# Mutating an antibody Fv against a Bacteroidota thioredoxin family protein

The starting design is an antibody Fv that spans a helix and a loop on a thioredoxin family protein from Bacteroidota. All structures and binding outcomes here come from modeled complexes, not measurements.

Target: MNWLELNSESELSEIEKISFAHPVVVFKHSTRCPVSVFAKKTFEREWKMPQDEFPVYLLDLLSFRSVSNAVAEKFNVIHQSPQLIVLQNGKVIYAESHEAISANDAAKAASATVS

Starting design: VH: QVQLTESGPGLVAPSQSLSITCTVSGFSLTQYAVHWVRQPPGKGLEWLVVIWAKGNTKYNSALKSRLSISKDNSKSQVFLKMNSLQTDDTAMYYCARLYLDSYWGQGTTLTVSS VL: DIELTQSPATLSVTPGDSVSLSCRASQSIREVLHWYQQKSHESPRLLIKYADTRMSGIPSRFSGSGSGTDFTLSINSVETEDFGMYFCQQLRTSVRTFGGGTKLEIK

Here is the predicted structure of the unmutated complex.
Amino acid sequence: MNWLELNSESELSEIEKISFAHPVVVFKHSTRCPVSVFAKKTFEREWKMPQDEFPVYLLDLLSFRSVSNAVAEKFNVIHQSPQLIVLQNGKVIYAESHEAISANDAAKAASATVS
Amino acid sequence: QVQLTESGPGLVAPSQSLSITCTVSGFSLTQYAVHWVRQPPGKGLEWLVVIWAKGNTKYNSALKSRLSISKDNSKSQVFLKMNSLQTDDTAMYYCARLYLDSYWGQGTTLTVSS
Amino acid sequence: DIELTQSPATLSVTPGDSVSLSCRASQSIREVLHWYQQKSHESPRLLIKYADTRMSGIPSRFSGSGSGTDFTLSINSVETEDFGMYFCQQLRTSVRTFGGGTKLEIK
């Protein structure tokens, strides 16, 4: 799993641009929350998509709260922790949190819109 | 350190077929796509084909009938085959990883001449 | 397929001049456009990604702009090392189309 780090608000404009070439995962997690740690490990184990088809970004909520707020605002998604968001063509096509996060469903959401 | 290296026959007669090999290091073919791009002498870049990590492919529609791409993940090699060579297939052939960053091989020259 | 039209085909300039290179797409590609430099006998080098983001190590005299169908690569105060070919590439579709190129040459 090659996580890309999402550490600044300026990277959100680039992520939106990337979403017009590839679907993009943004995974919000807290390193001090057992639920988030478990959710991240479960996602890492079950994620089967190659890096070149689906870039995956990790957002550390403890270190980058302002970036997390910016994600919620820019993409019009209610913040949750942990939360997995999939962006495609500048829009959120999947958003789930806590135990509802599904690597398979996130991947399928993107497949449904690719011709 | 990401590297791509092309190797091919150099000189081939018209109507023959060729295979060009791209050997990669510093990344896995199970995680990244590889593209082939050619450049005729003194001309621009022409994208030929991609093979994605899962093995699916997309070809330049003008050349699709003559091209095929395959790979061996365990050997870190990607193979481009081209049939029915003509003199205007003379070009530098590059393999490249064209994801968030751009990595290109040095290229291998193919000359199609009798 | 998306076509990219670059203009002019050739730009002849004196070092110190400022220049603009154009790339026009046949349909909207948003900002999903890269700019490459290729010097003689070298592989292409990525200069600008996603229309306006300079790659690490690229001098600040290079800048990119544009969205939709019209894109510009600007070089302020051309240096002798800048002469060569410049290509745009779209990534909006799985077919990675290149433009025909602009040759930047010494006057």

Numbering is sequential along each chain. Binder residues carry VH or VL, and unprefixed residues belong to the target. VH covers the P50–E53 loop, with VH Q31 and VH A33 hydrogen bonding through their backbones. VL lies along the helix, where VL K49 and VL D52 form salt bridges with E14 and K17. Each candidate is compared with the baseline, the best design so far.

## 1. VH A53G, VL R30K, VL R92I

VH A53 rests on P50 and VL R30 on F20, while VL R92 packs against F20 and hydrogen bonds to its backbone and to N89. The predicted binding call is essentially no change, and the baseline stays. VL K30 keeps F20, but VL I92 only grazes F20 and A21. New contacts may compensate: the VH G53 backbone bonds to D52, and VL E31 pairs with K17.

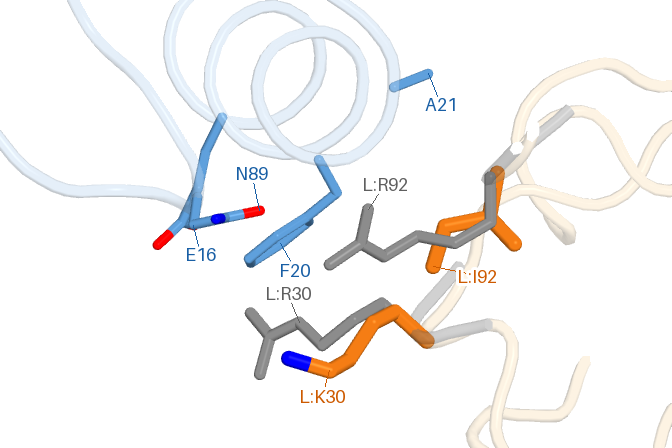
VL R92I and VL R30K near F20, A21 and N89, with old side chains gray, new ones orange and target residues blue. These views use one predicted model apiece and draw its polar contacts as dashes; the discussion ignores those that don't recur across predictions.

## 2. VH Q31S, VL Y50K

VH Q31 hydrogen bonds to the backbones of Q51 and D52. VL Y50 covers K17 and I18, its backbone bonding to K17. The modeled grip is greatly loosened, and no reliable pose emerges. Replacing an aromatic ring with a positive charge beside K17 is a plausible cause, though the mutations are not separated.

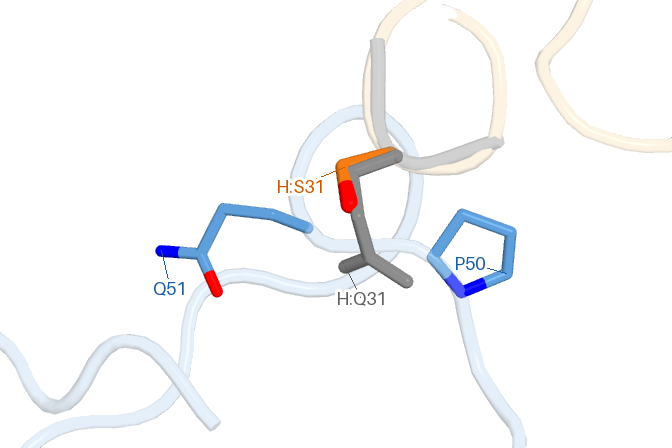
VH Q31S laid onto the baseline pose, near P50 and Q51.

## 3. VH W52L, VH L98D, VH Y99S

VH W52 packs against E53, and VH L98 has no stable target contact. VH Y99 lies against H22, Q51, D52 and P55 and bonds to the Q51 backbone. The computed verdict is a gain, and all three mutations enter the baseline.

VH S99 hydrogen bonds to H22 and D52, and VH L100 now reaches P55. VH L52 only brushes E53, VH D98 makes no stable contact, and VL R92 loses N89. A small hydroxyl side chain may suit this polar spot better than a bulky ring, but the credit belongs to the set.

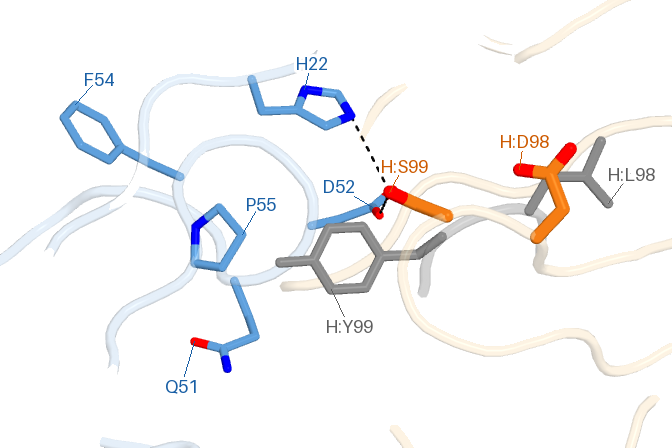
VH Y99S and VH L98D near H22, Q51, D52 and P55.

## 4. VH Q31E, VL T53I

VH Q31 packs on Q51 alongside its backbone bonds, and VL T53 skims E14 and K17. Calculations indicate that the pair strongly disfavors complex formation. VH E31 keeps the glutamine's contacts and VL I53 adds packing on E14, so the contacts do not explain the loss.

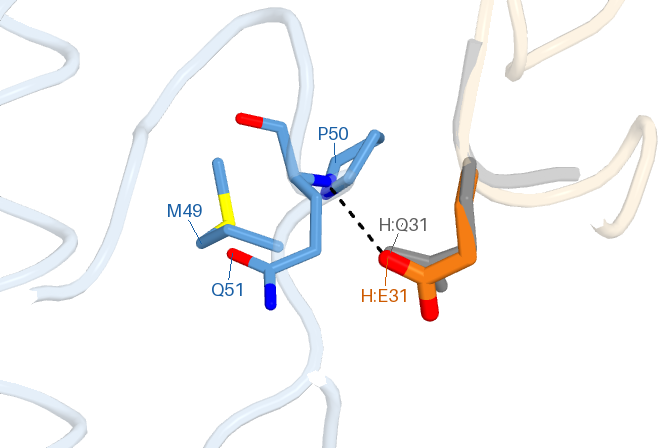
VH Q31E near M49, P50 and Q51.

## 5. VH A53G, VH K54L, VL L91G

VH A53 and VH K54 both rest on P50, the alanine's backbone also bonding to E53. VL L91 grazes A21. The predicted call is a large loss, with no dependable pose. Two new glycines could make the binding loops too flexible, although one appeared in the neutral candidate 1.

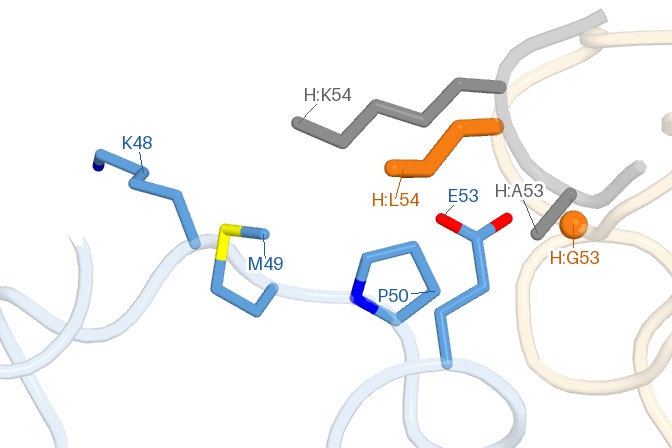
VH K54L and VH A53G laid onto the baseline pose, near M49, P50 and E53.

## 6. VH K54R, VL Y50R

VH K54 contacts P50, and VL Y50 covers K17 and I18. The mutations sharply weaken the modeled hold. VH R54 packs on M49 and P50 and pairs with E53, while VL R50 pairs with E14 and still touches K17 and I18. However, hydrogen bonds disappear from VL position 50 to K17, VH A53 to E53 and VH S99 to H22. The new salt bridges apparently cannot offset the disturbed fit.

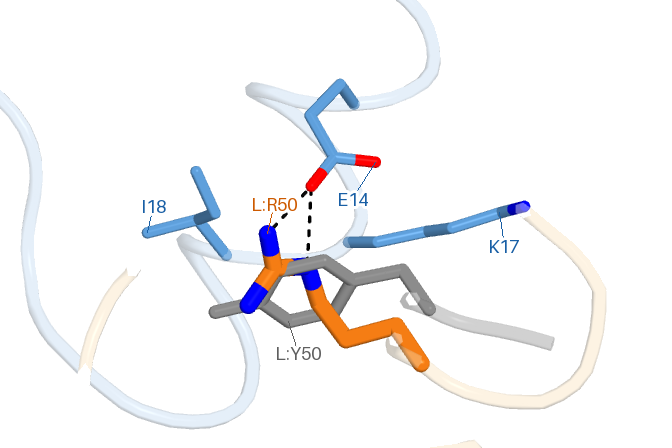
VL Y50R near E14, K17 and I18.

## 7. VH S99Y, VL R30S, VL K49Y

VH S99 bonds to H22 and D52, VL R30 lies on F20, and the framework residue VL K49 pairs with E14. The computed verdict is a heavy loss, and the pose is uncertain. Tyrosine cannot form the E14 salt bridge, serine offers F20 little surface, and VH S99Y reverses part of candidate 3. Any of these could contribute.

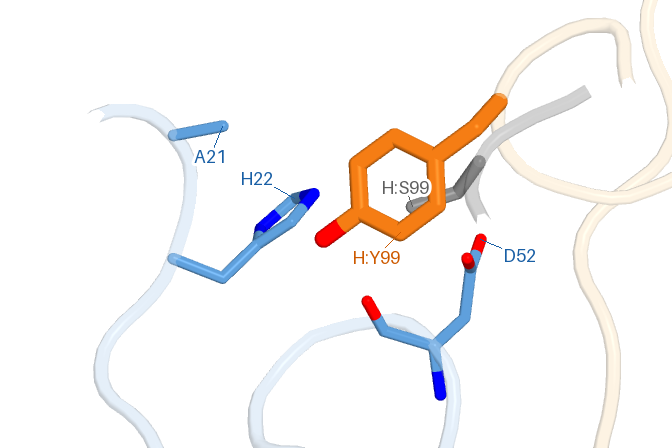
VH S99Y laid onto the baseline pose, near A21, H22 and D52.

## 8. VH Q31E, VL R30Y, VL E31Q

VH Q31 holds Q51 and D52, VL R30 packs on F20, and VL E31 on K17. Calculations indicate that the set favors complex formation, and it becomes the baseline. Each new residue keeps its predecessor's partners, so the contacts give no clear explanation. An aromatic VL Y30 may match F20 better than arginine does. VH Q31E also appeared in the losing candidate 4, leaving its own effect unresolved.

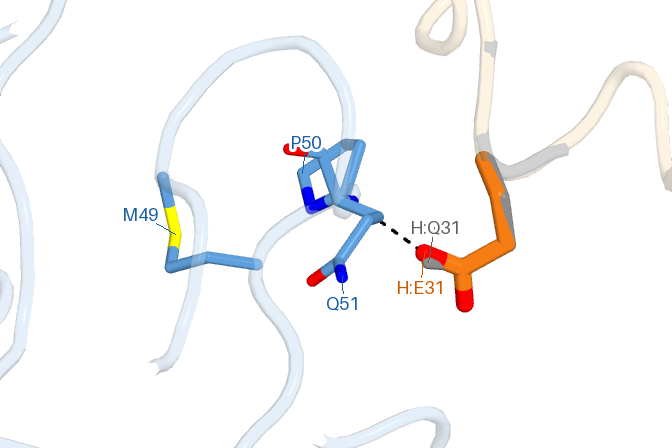
VH Q31E near M49, P50 and Q51.

## 9. VH T30N, VH E31G, VH S99P

VH T30 grazes P50, VH E31 packs on Q51 and bonds to the loop backbone, and VH S99 bonds to H22 and D52. The binding prediction is a large loss. VH N30 remains marginal, VH G31 keeps only the backbone-to-backbone bonds, and VH P99 has no stable contact. Removing side-chain contacts at two sites probably accounts for the drop.

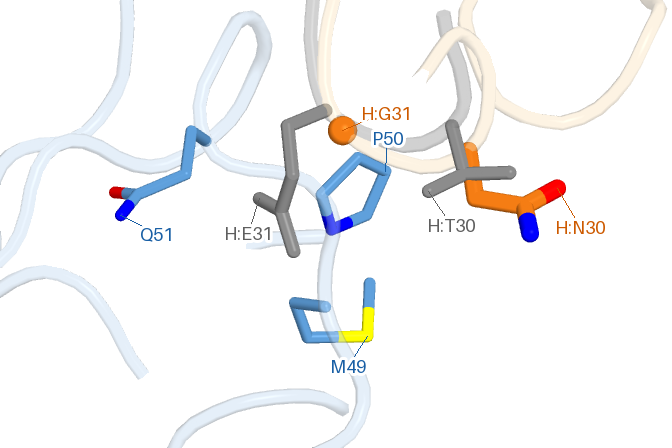
VH E31G and VH T30N near M49, P50 and Q51.

## 10. VH Y32F, VL Y50Q

VH Y32 packs against Q51 and D52, and VL Y50 against K17 and I18. The predicted grip is much looser, with no trustworthy pose. VH F32 lacks only a hydroxyl, whereas VL Q50 gives up the whole ring. The latter is the likelier cause, though it is not isolated.

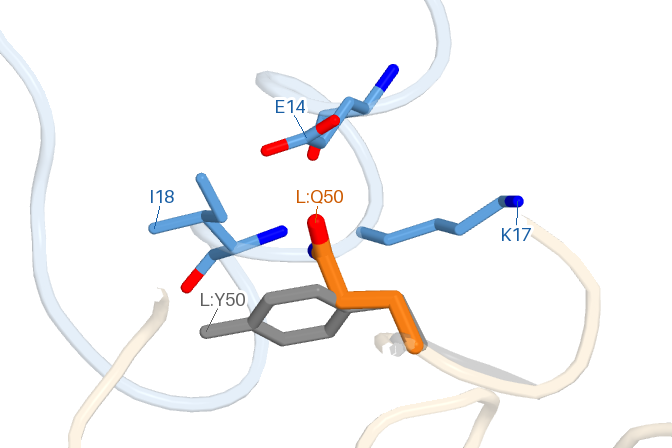
VL Y50Q laid onto the baseline pose, near E14, K17 and I18.

## 11. VH Y32H, VH A33H, VL L91V

VH Y32 lies on Q51 and D52, the VH A33 backbone bonds to D52, and VL L91 brushes A21. The computed verdict is a severe loss, and the binder cannot be placed reliably. Adjacent histidines may disturb the close approach of this VH loop to D52.

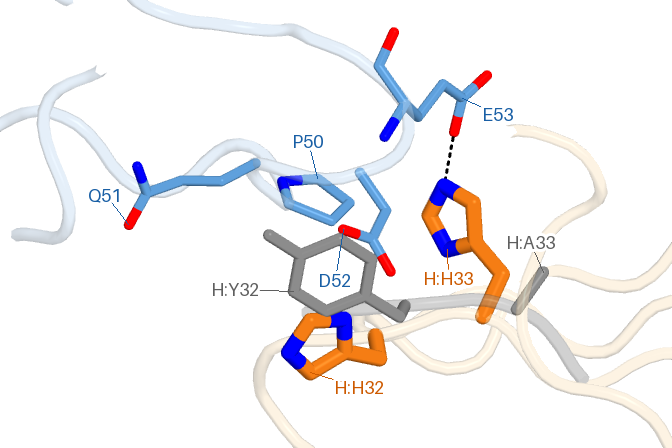
VH A33H and VH Y32H near Q51, D52 and E53.

## 12. VH K54R, VH S99I, VL R92N

VH K54 packs on M49 and P50, VH S99 bonds to H22 and D52, and VL R92 bonds to the F20 backbone. Calculations indicate that the set disfavors complex formation. VH R54 adds a salt bridge to E53, VL N92 keeps the F20 bond, and VH L100 gains L4. VH I99 packs on H22 but cannot replace the serine's hydrogen bonds, which may outweigh those additions.

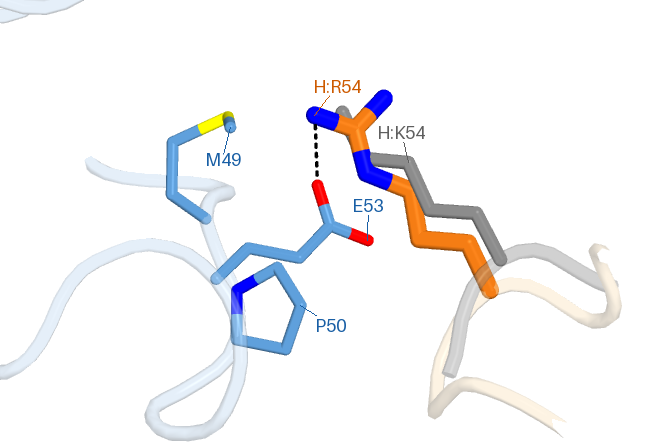
VH K54R near M49, P50 and E53.

## 13. VH L100M, VL D52Y

VH L100 packs on I18 and P55, and VL D52 pairs with K17. The predicted call is a large loss. VH M100 keeps only P55, and VL Y52 hardly reaches K17. VH S99 gains a bond to the D52 backbone, but VL K49 loses packing on E14 and VL Y50 its bond to K17. Giving up the I18 contact and the K17 salt bridge likely weakens the hold on the helix.

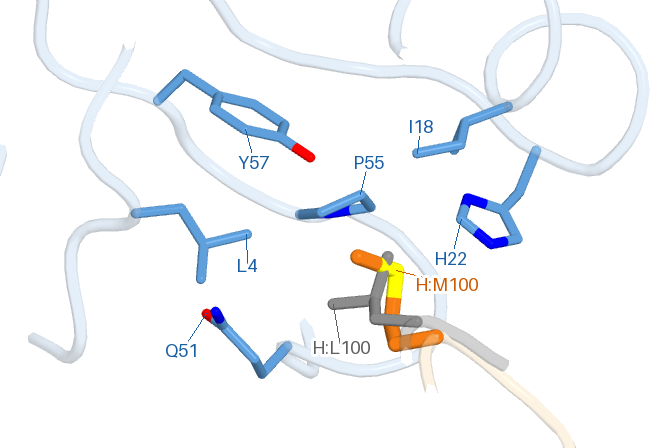
VH L100M near L4, I18, H22 and P55.

## 14. VH Y32V, VL L91W

VH Y32 covers Q51 and D52, while VL L91 skims A21. The modeled grip slackens greatly. VL W91 gains no contact despite its size, VH V32 only grazes D52, and VH E31 loses its bonds and packing with Q51. This suggests that the tyrosine also helps position its neighbor.

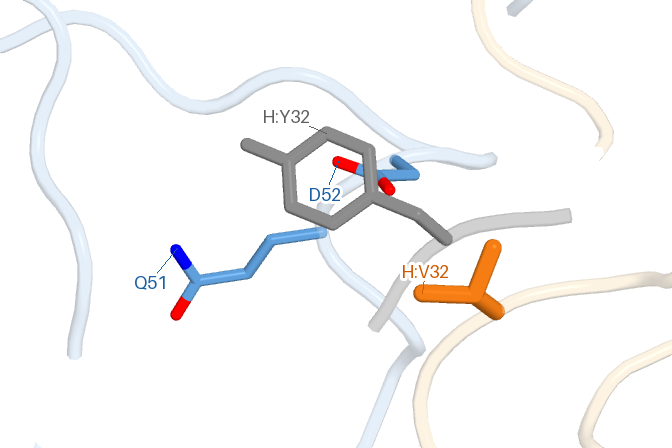
VH Y32V near Q51 and D52.

## 15. VL T53D, VL R92I

VL T53 lightly touches E14 and K17, and VL R92 bonds to the F20 backbone. The computed verdict is a large loss, without a credible pose. VL R92I was tolerated in candidate 1, on a different background, so repulsion between VL D53 and E14 is a reasonable suspect.

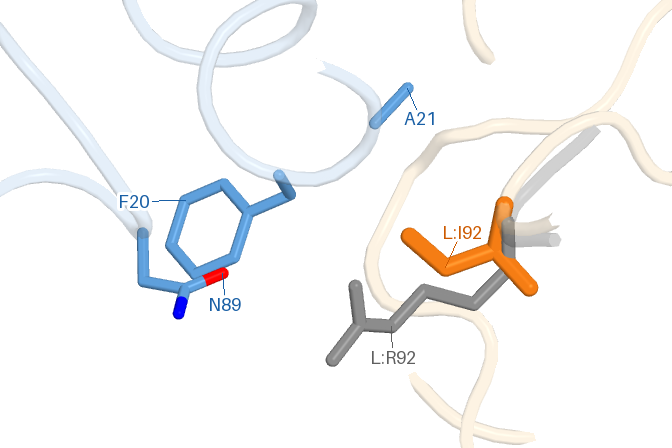
VL R92I laid onto the baseline pose, near F20, A21 and N89.

## 16. VH Y32K, VH A33H

VH Y32 packs on Q51 and D52, and the VH A33 backbone bonds to D52. Calculations indicate that the pair strongly disfavors binding. VH K32 forms a salt bridge with D52, and VH H33 keeps the backbone bond while packing on D52 and E53. Yet neither VH K32 nor VH E31 packs on Q51, and losing that coverage may cost more than the charge pair returns.

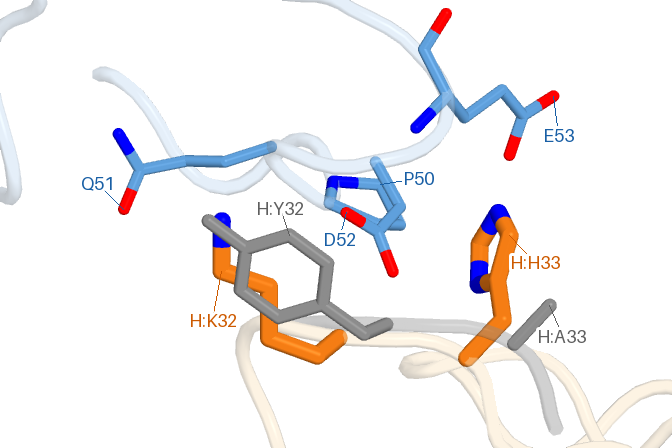
VH Y32K and VH A33H near Q51, D52 and E53.

## 17. VH K54L, VL T53I

VH K54 rests on M49 and P50, and VL T53 grazes E14 and K17. The predicted call is a gain, and both mutations are kept. VH L54 packs on P50 alone, and VL I53 on E14. Meanwhile VH L100 leaves P55, VL K49 loses its E14 packing, and VL Y50 its K17 bond.

Nonpolar side chains may suit the proline ring and the glutamate's aliphatic stem. Both mutations appeared in earlier losing candidates, however, so any benefit seems to depend on context.

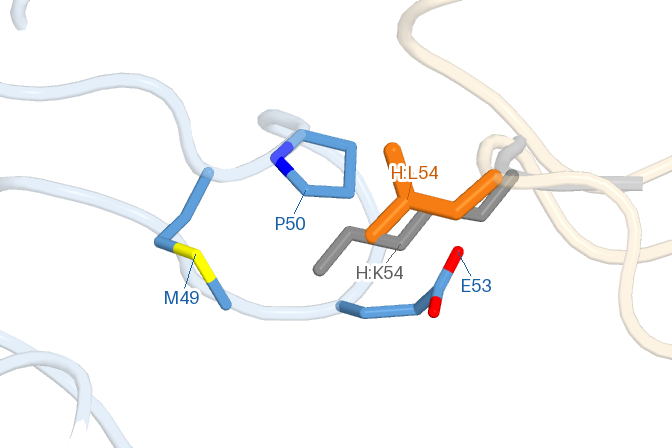
VH K54L near M49, P50 and E53.

## The final design

Candidate 17 is the best overall, with a confidently modeled interface and far better predicted binding than the start. It carries VH Q31E, W52L, K54L, L98D and Y99S, with VL R30Y, E31Q and T53I.

Final design: VH: QVQLTESGPGLVAPSQSLSITCTVSGFSLTEYAVHWVRQPPGKGLEWLVVILALGNTKYNSALKSRLSISKDNSKSQVFLKMNSLQTDDTAMYYCARDSLDSYWGQGTTLTVSS VL: DIELTQSPATLSVTPGDSVSLSCRASQSIYQVLHWYQQKSHESPRLLIKYADIRMSGIPSRFSGSGSGTDFTLSINSVETEDFGMYFCQQLRTSVRTFGGGTKLEIK

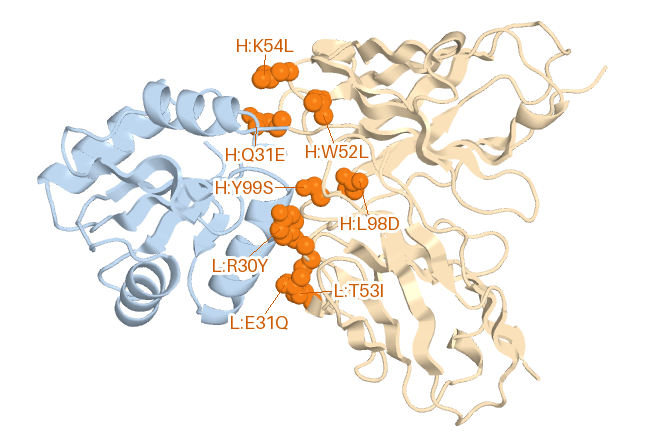
The final complex, with the target pale blue, the binder pale orange and side chains that differ from the start as orange spheres.

## What the target wants

Because mutations came in groups, these preferences are inferences. On the P50–E53 loop, the predictions favor backbone hydrogen bonds from VH positions 31, 33 and 53, with glutamate or glutamine at VH 31 and tyrosine at VH 32 covering Q51. Alanines at VH 33 and 53 and leucines at VH 52 and 54 complete this patch. Near H22, they favor a small hydrogen-bonding serine at VH 99.

On the helix, they favor VL K49 and VL D52 as charge partners for E14 and K17, VL Y50 over K17 and I18, and VH L100 against I18. The best design also places VL I53 on E14, VL Y30 and VL V32 on F20, and VL R92 bonded to the F20 backbone and N89.

The predictions argue against replacing VH Y32 or VL Y50, breaking either helix salt bridge, putting histidine at VH 33 or aspartate at VL 53, and giving up the serine at VH 99. Every candidate that added a salt bridge at the expense of established contacts at VH 32, VH 99 or VL 50 is predicted to bind worse.